# Designing a Minibinder for the Transport-Associated Protein of Caballeronia

Start with one arginine. It sits on a helix of the target, has arginine neighbours before and after it, and is touched by the binder from several directions at once. An arginine like this offers two things: a positive charge that can pair with an acid or take part in hydrogen bonds, and a long, flat side chain that can be packed against. Much of designing for this site is deciding which of the two to use at each position.

The target is the transport-associated protein from Caballeronia, and the sequence shown may be only one domain of it. The binder is a minibinder of 90 residues.

Target sequence: MKTPLTLTAVAATVSLCFAVSGYAQPASEGSTAAASVPSARELRHPSQEDKVLIRTVRRRLARTPGLDPANISVLAHNGVVVLTGSVVSQEQSTLAVSAASQVSNVRNVVDKMTIRAPM

Starting binder sequence: SNKLRDQALDILEEIQYVIFEDEKEELSKKQLRKIYKLFKKLEKVFEKIKSEFSKEAPEVFEELGKLVKKGDKSKRKVASLVNQLYYFLL

A model of the two together, with the target as the first chain:
Amino acid sequence: MKTPLTLTAVAATVSLCFAVSGYAQPASEGSTAAASVPSARELRHPSQEDKVLIRTVRRRLARTPGLDPANISVLAHNGVVVLTGSVVSQEQSTLAVSAASQVSNVRNVVDKMTIRAPM
Amino acid sequence: SNKLRDQALDILEEIQYVIFEDEKEELSKKQLRKIYKLFKKLEKVFEKIKSEFSKEAPEVFEELGKLVKKGDKSKRKVASLVNQLYYFLL
């Protein structure tokens, strides 16, 4: 007794692949405008709201299962969170960006982390 | 006390900004002097609250002090200890 219901899931995955091929990079209109990296000068003088946001993101990172935030530094300006420092794998950076993006009042996350193998 | 913890967190955040004010892997002599001055301010605040923590936080604080006092240029080592201490205070 075979159920062919799994074939419907294949159609959904094809739709995801379609966004990659053949197009000139569609500008992610919101991402381009919202993805502006704050300048060093802007980051140097955080507002009180920026400080609250930094601490909220750091708490979220500390509570994220499987994430080691010890080498991740968090900066913020006007709702844009910048993650810098290093992680041991791409999986760690993806997890950190996802966790930071879920915090309220985060408008965008800029990933500036580098990957450094543990020794 | 929450007020002293907030003061310590503010100082740690200032040290973090000094560490990452440029993109070089090593801390400059200028950055090291700024970090040393901020560490001395942090030391005064941390001494007042260190009894509130288990041994790990004072141990991390001591390791940070060793690096800062010898002028260790490793941005990564200094930033790692700053982050660890930050999470004890948070």
């Amino acid at each position: 007794m075979k159920t062919p219901l799994t074939l419907t899931a294949v159609a959904a995955t094809v739709s995801l692949c379609f966004a990659v091929s053949g197009y000139a990079q569609p500008a992610s209109e919101g991402s381009t405008a919202a993805a502006s990296v704050p300048s060093a000068r802007e980051l140097r003088h955080p507002s009180q709201e920026d400080k609250v946001l930094i601490r909220t993101v750091r708490r979220r990172l500390a509570r994220t299962p499987g994430l080691d935030p010890a080498n991740i530094s968090v900066l913020a300006h006007n709702g844009v969170v910048v993650l810098t420092g290093s992680v041991v794998s791409q999986e760690q950076s993806t997890l950190a960006v996802s966790a930071a993006s879920q915090v309220s009042n985060v408008r965008n996350v800029v990933d500036k982390m580098t990957i450094r193998a543990p020794m | 006390s929450n007020k002293l913890r907030d003061q310590a967190l503010d100082i740690l955040e200032e040290i973090q900004y000094v560490i990452f004010e440029d993109e070089k892997e090593e801390l400059s002599k200028k950055q090291l002097r700024k970090i040393y001055k901020l560490f001395k301010k942090l030391e005064k605040v941390f001494e007042k609250i260190k009894s509130e923590f288990s041994k790990e936080a004072p141990e991390v604080f001591e390791e940070l002090g060793k690096l800062v006092k010898k002028g260790d240029k490793s941005k990564r080592k200094v930033a790692s200890l700053v982050n660890q201490l930050y999470y004890f205070l948070l």

The arginine in question is the target's R58. In the starting design the binder's Q16, N83 and Y87 hydrogen-bonded to it, while Y86, Y87 and L90 packed against it. One turn earlier, the target's R55 was held by three binder acids, D6, D10 and E13. Beyond the helices, the target offers a strand and loop surface around P69, A70, N71, I72 and S73, met mostly by binder helices 1 and 4.

The structures and the binding verdicts below all come from computational prediction; nothing here was measured in a laboratory. In each round, a mutation was made on the best design so far, called the parent.

## Round 1: D6E

The first mutation, D6E on binder helix 1, was predicted to be harmless, with affinity about equal to the parent's, and the starting design stayed as the parent. D6 had formed a salt bridge with the target's R55, and E6 formed the same one. The two side chains carry the same charge and differ only by one carbon in length, which probably explains the small effect. Elsewhere, the binder's N83 picked up a hydrogen bond to the target's S73.

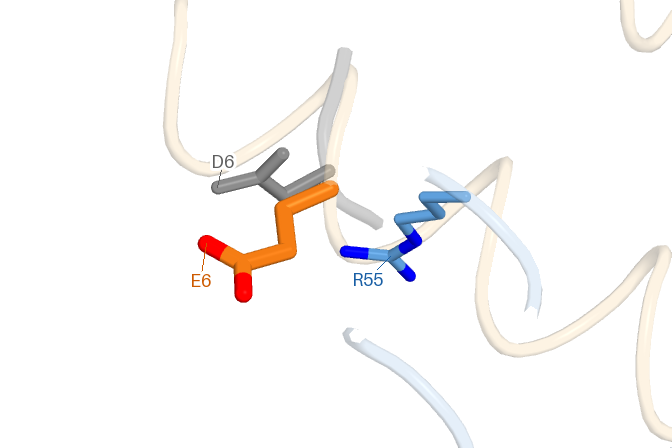
The D6E mutation beside the target's R55, with the old side chain in gray, the new one in orange and the target in blue. Dashes in these pictures mark polar contacts in a single prediction; the description keeps to bonds found in a majority of the models.

## Round 2: L90E

L90E changed the last residue of the binder, and it was predicted to be harmful, so the parent was kept. L90 had packed on the target's R55, R58 and R59. E90 packed only on R59, and no salt bridge appeared in spite of all the positive charge nearby. The likely cost was the loss of greasy surface lying against the arginine side chains. The binder's Y87 also lost its hydrogen bond to R58, while E13 and Y17 gained some packing on R55 and I54.

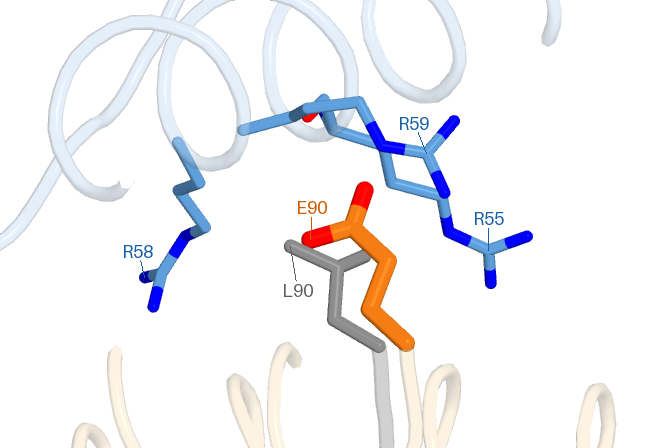
The L90E mutation beside the target's R55, R58 and R59.

## Round 3: N83R

On binder helix 4, N83R was predicted to be very harmful, and the parent did not change. N83 had been a busy residue: it hydrogen-bonded to the target's R58 and to the backbone of A70 and I72, and it packed on A70. R83 kept only the bond to the A70 backbone. The whole binder shifted on the target, and Q16 and F20 lost contacts on the strand. A new salt bridge between the binder's E14 and the target's K51 did not make up for this. Arginine is much larger than asparagine and brings a positive charge towards R58, so both size and charge may have counted against it.

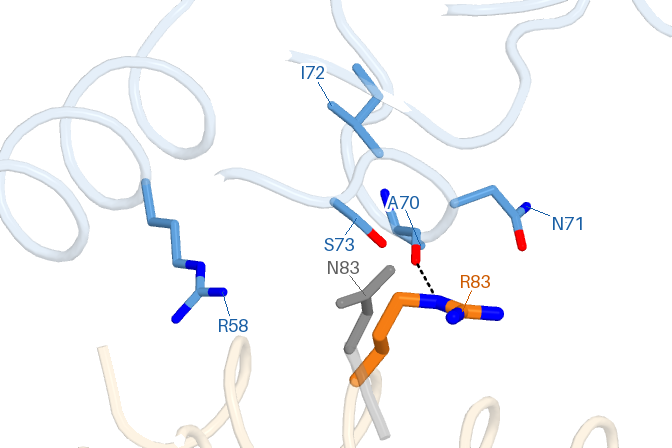
The N83R mutation beside the target's R58, A70, N71, I72 and S73.

## Round 4: E13N

E13N, on binder helix 1, was predicted to be helpful, and the mutated design became the new parent. E13 had formed a salt bridge with the target's R55; N13 gave that up and packed on I54 instead. The acids at D6 and D10 were still close to R55, so a third negative charge may have been more than the site needed. The neighbourhood also rearranged. Q16 exchanged its bonds to R58 and the V74 backbone for one to S73, and Y17 began packing on I54.

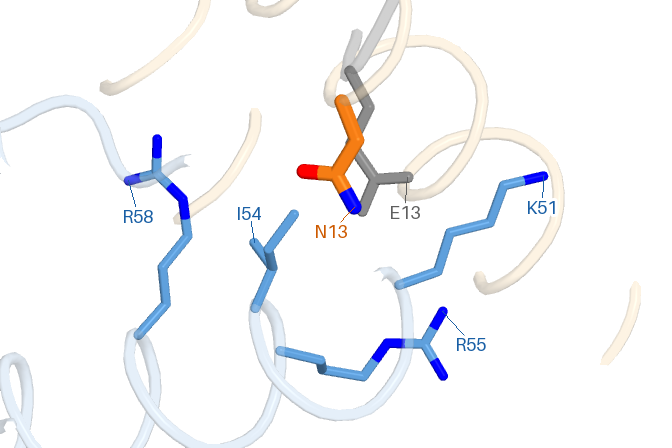
The E13N mutation beside the target's K51, I54, R55 and R58.

## Round 5: R76K

Next came R76K, a swap of one positive residue for another on binder helix 4. It was predicted to be harmful, and the E13N design remained the parent. R76 had lain against the target's R116, packing on it even though the two charges are alike. K76 made no steady contact with the target. Since the charge was unchanged, the loss of arginine's broader, flatter end group is the more plausible cause.

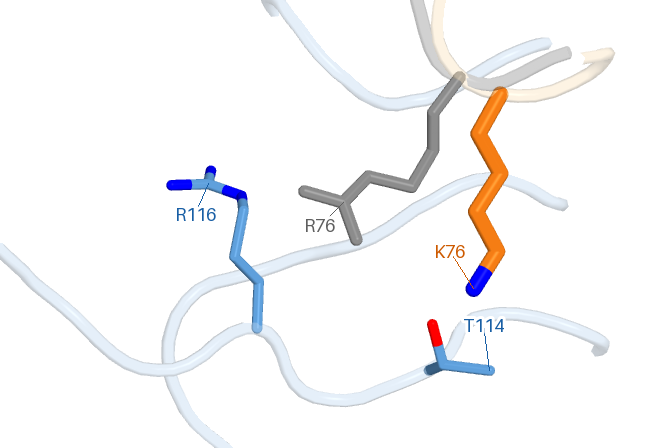
The R76K mutation beside the target's T114 and R116.

## Round 6: Y86D

Y86D put an acid next to the target's central arginine. Its predicted affinity was lower, and the parent stood. Y86 had packed on R58. D86 still touched R58 and added a salt bridge to it, yet the design fared worse. The probable reason is that aspartate is far smaller than tyrosine and has no ring to spread over the arginine. Other contacts went too, including the packing of N13 on I54 and the hydrogen bond from Y87 to R58.

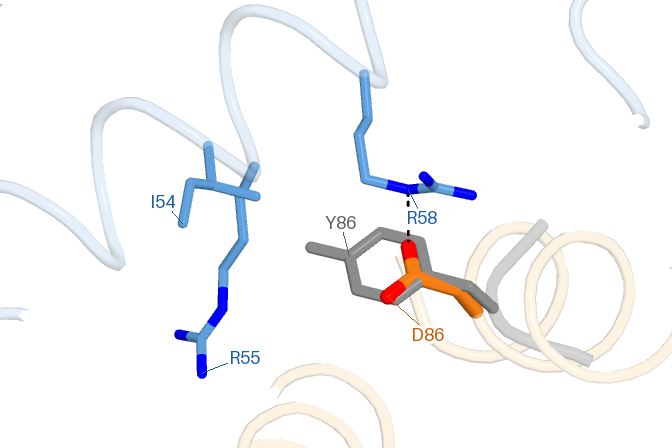
The Y86D mutation beside the target's I54, R55 and R58.

## Round 7: Q16L

The mutation Q16L, in the middle of binder helix 1, was predicted to be helpful, and it was carried forward into a new parent. In the previous parent, Q16 had hydrogen-bonded to the target's S73. L16 lost that bond and packed on S73 instead. A likely reason is that leucine, being nonpolar, gives up water at little cost when it is covered by the interface, whereas glutamine needs its polar groups satisfied.

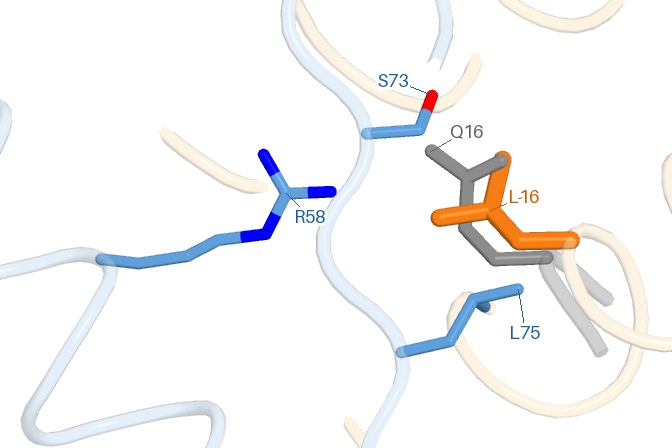
The Q16L mutation beside the target's R58, S73 and L75.

## Round 8: Y87W

Y87W exchanged one large aromatic residue for a larger one on binder helix 4. It was predicted to be very harmful, and the parent was retained. Y87 had hydrogen-bonded to the target's R58 and packed on R58, A62 and P69. W87 still packed on R58 and A62, but it lost the hydrogen bond and the contact with P69, and the neighbouring L90 came away from R58. Tryptophan's extra bulk was probably hard to fit here.

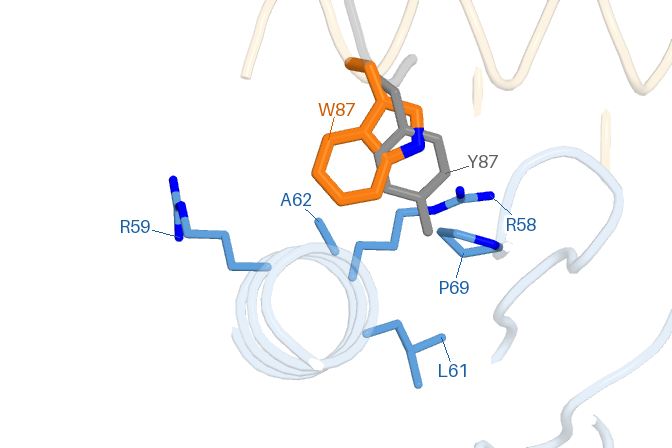
The Y87W mutation beside the target's R58, R59, L61, A62 and P69.

## Round 9: Y17F

Y17F removed a single hydroxyl group from binder helix 1, and it was predicted to be harmless; the parent stayed the same. Y17 had packed on the target's L43, P46 and L75 and had hydrogen-bonded to the backbone of A76. F17 lost that bond and settled on A40, L43 and R44. The aromatic ring was kept, and its new packing may have offset the missing bond.

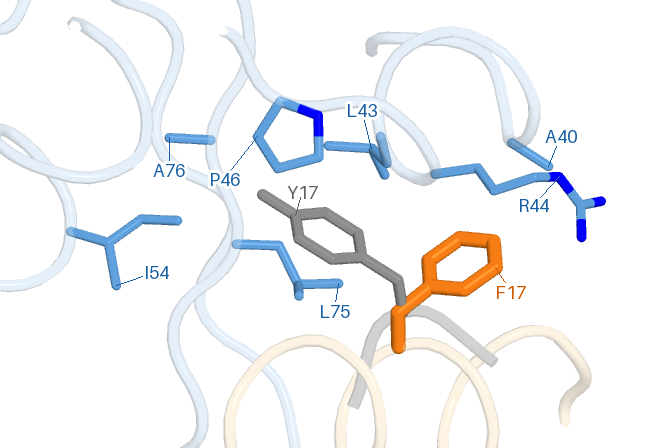
The Y17F mutation beside the target's A40, L43, R44, P46, I54, L75 and A76.

## Round 10: F20Y

F20Y was the reverse kind of change, adding a hydroxyl further along the same helix. It too made almost no difference to predicted affinity, and the parent was left alone. F20 had packed on the target's S73 and T84. Y20 did the same and also reached L75, but its hydroxyl found no hydrogen bond on the target. With the ring preserved, a neutral result is unsurprising.

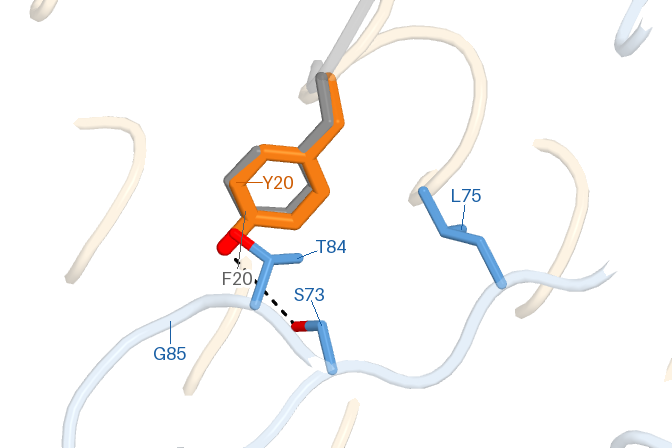
The F20Y mutation beside the target's S73, L75, T84 and G85.

## Round 11: N83Q

N83Q returned to the asparagine on helix 4, this time keeping the amide and adding one carbon. Predicted affinity was far lower, and the parent was unchanged. N83 had hydrogen-bonded to the target's R58 and S73. Q83 kept R58, lost S73, and gained both packing on A70 and a bond to the I72 backbone. Its own contacts therefore look respectable. The damage showed elsewhere: L16 no longer packed on S73, N13 left I54 and Y17 left P46. The longer side chain may have disturbed how the two helices sat together on the target.

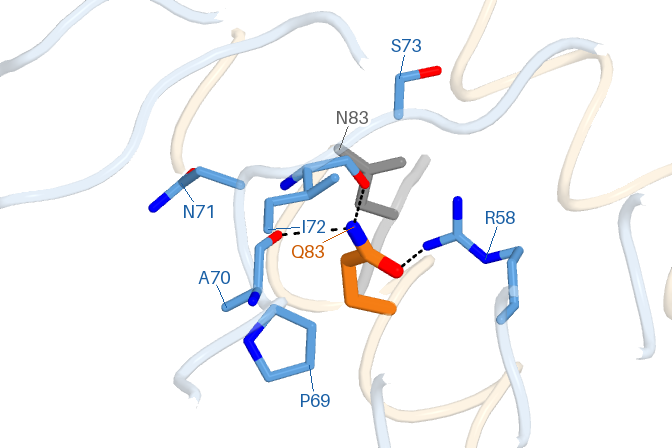
The N83Q mutation beside the target's R58, P69, A70, N71, I72 and S73.

## Round 12: D10H and E23M

Two mutations were made together, D10H on helix 1 and E23M in the loop after it. The pair was predicted to be very harmful, and the parent was kept. D10 had formed a salt bridge with the target's R55 and packed on K51; H10 retained only the packing. E23 had formed a salt bridge with the target's K112, and M23 made only slight contact with it. Two acids facing positive residues were lost at once, which probably hurt, but the pair doesn't reveal how much each one cost.

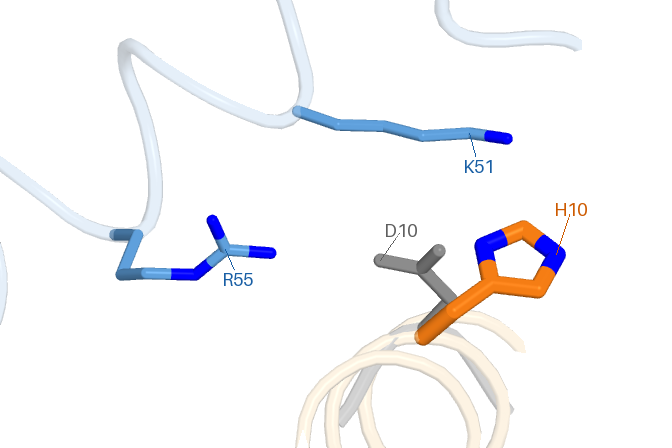
The D10H mutation beside the target's K51 and R55.

## Round 13: E21R

E21R reversed a charge in the binder's loop. It was predicted to be harmless, and the parent carried on unaltered. E21 had made only slight contact with the target's A40, and R21 touched A40 and R44 just as lightly. A side chain with so little contact probably has little influence, whatever its charge.

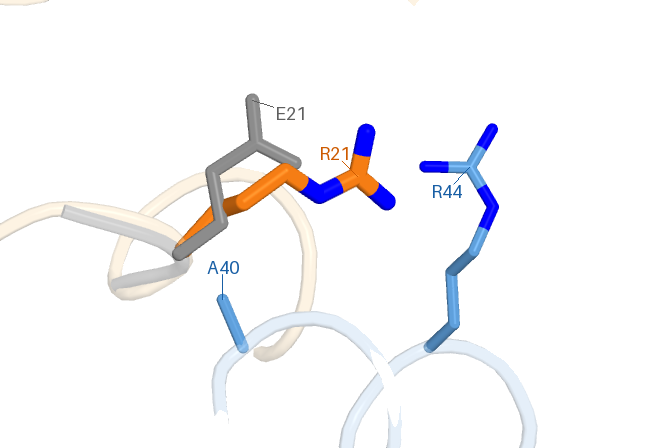
The E21R mutation beside the target's A40 and R44.

## Round 14: Y86H

Y86H tested a smaller ring against the target's R58. The mutation was predicted to be harmful, so the parent held its place. H86 still packed on R58, as Y86 had, but the binder's D6 no longer packed on R55 and Y87 lost its hydrogen bond to R58. Histidine's smaller ring probably covers the arginine less well than tyrosine's.

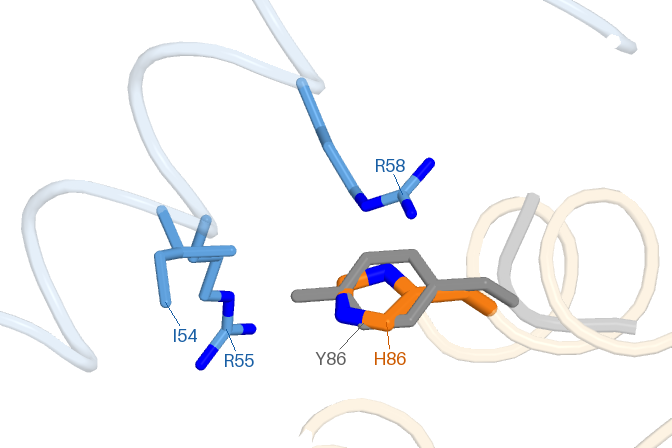
The Y86H mutation beside the target's I54, R55 and R58.

## Round 15: Y87A and L90K

Y87A and L90K were made together at the end of the binder. The pair was predicted to be very harmful, and the parent remained. Y87 had held the target's R58, A62 and P69, while L90 had packed on R58 and R59. Neither A87 nor K90 could be placed reliably in the model, so their contacts can't be described. Losing a large ring and a greasy side chain together is a likely cause, though the shares can't be separated.

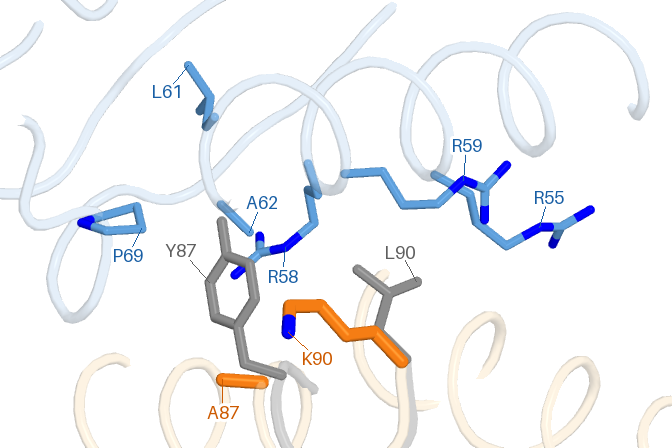
The Y87A and L90K mutations beside the target's R55, R58, R59, L61, A62 and P69.

## Round 16: Y87E

Y87E placed an acid where the tyrosine had been. It was predicted to be harmful, and the parent was not replaced. E87 formed a salt bridge with the target's R58, but the packing on R58, A62 and P69 disappeared. The charge pairing apparently didn't repay the loss of the ring.

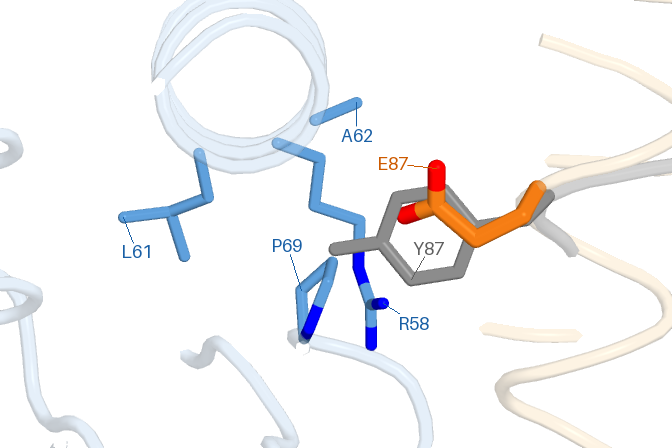
The Y87E mutation beside the target's R58, L61, A62 and P69.

## Round 17: D6E and K34E

This round combined D6E, seen earlier on the starting design, with K34E on binder helix 2. Together they were predicted to be helpful, and both went into the new parent. D6 had packed on the target's R55 and hydrogen-bonded to it through its backbone, whereas E6 made only slight contact. K34 had sat close to the target's R44, positive beside positive; E34 formed a salt bridge with it. Turning a repulsion into an attraction is the likelier source of the gain, but K34E was never tried alone.

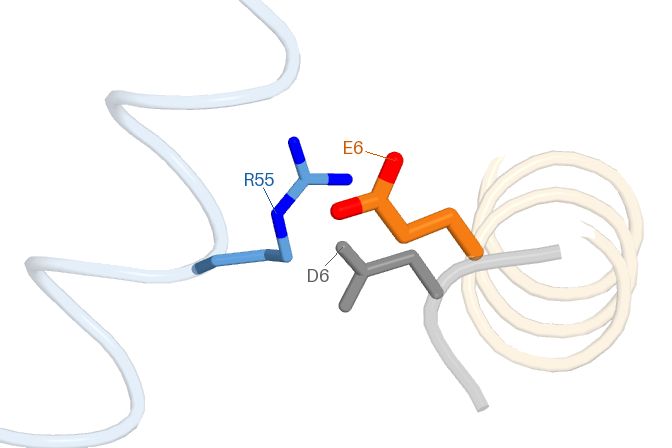
The D6E mutation beside the target's R55.

## Round 18: N83Q

N83Q was tried again, now on the newer parent. Once more it was predicted to be very harmful, and the parent was kept. N83 had hydrogen-bonded to the target's R58 and S73 and to the backbone of A70 and I72; Q83 kept only S73. As before, L16 lost its packing on S73. The extra length again seems the simplest explanation.

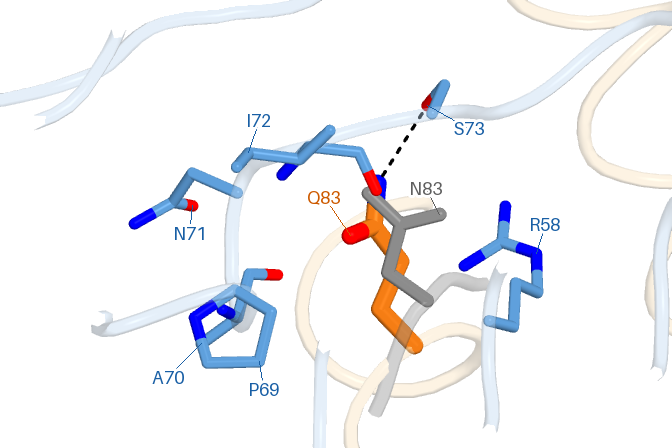
The N83Q mutation beside the target's R58, P69, A70, N71, I72 and S73.

## Round 19: E21M and E23Q

E21M and E23Q changed two loop residues together. The pair was predicted to be harmful, and the parent stood. M21 touched the target's A40 and R44 only lightly, much as E21 had touched A40. E23 had formed a salt bridge with the target's K112, which the uncharged Q23 could not do. That lost salt bridge is the more visible change, but the two effects were not separated.

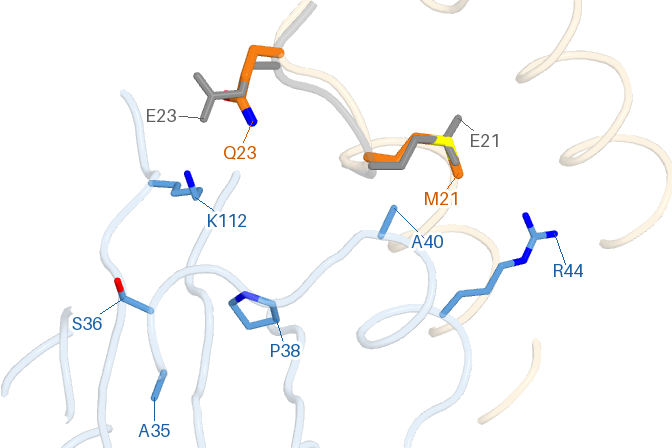
The E21M and E23Q mutations beside the target's A35, S36, P38, A40, R44 and K112.

## The Best Design

The best design overall was the parent from the D6E and K34E round. It carries four mutations relative to the start, D6E, E13N, Q16L and K34E, and its predicted affinity is far higher than the starting design's.

Final binder sequence: SNKLREQALDILNEILYVIFEDEKEELSKKQLREIYKLFKKLEKVFEKIKSEFSKEAPEVFEELGKLVKKGDKSKRKVASLVNQLYYFLL

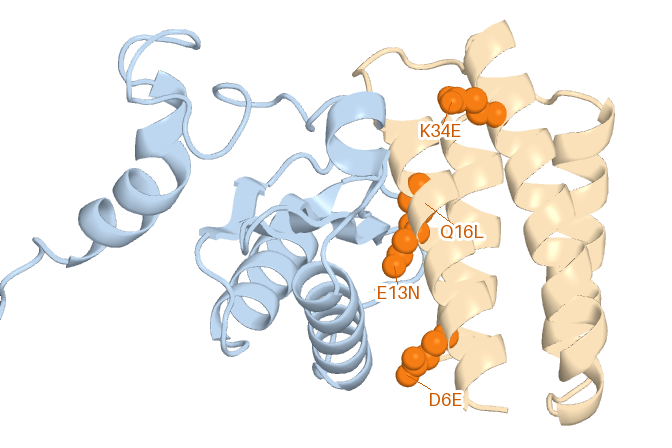
The whole final complex, with the target in pale blue, the binder in pale orange and the side chains that differ from the start as orange spheres.

## What This Target Wants from a Binder

The predictions favor a binder that lays rings and greasy side chains over the target's arginines and uses acids selectively. Around R58, binder positions 86 and 87 favor tyrosine. Acids at either position gained a salt bridge with R58 and still fared worse, as did histidine at 86 and tryptophan at 87. Position 90 favors leucine over glutamate; lysine there was tested only alongside the loss of Y87.

Position 83 favors asparagine, a compact polar residue that reaches R58, S73 and the nearby backbone. Both longer replacements, arginine and glutamine, were predicted to be very harmful, glutamine on two different parents. Position 16, facing S73, favors leucine over glutamine. Positions 17 and 20 favor an aromatic ring, with tyrosine and phenylalanine about equally good at each.

Charge matters in particular places. An acid at 10 faces R55 and K51, one at 23 faces K112 and one at 34 faces R44. All three look worth having, although each was tested only together with another mutation. Position 6 accepts either acid. Position 13 does better with asparagine than with a further acid near R55, and position 76 favors arginine over lysine beside R116. Position 21 tolerated a reversal of charge and seems to matter little.

The main things to avoid, then, are trading a well-packed ring for a salt bridge, lengthening the side chain at 83, and removing acids that already face a positive residue without checking whether others still cover it.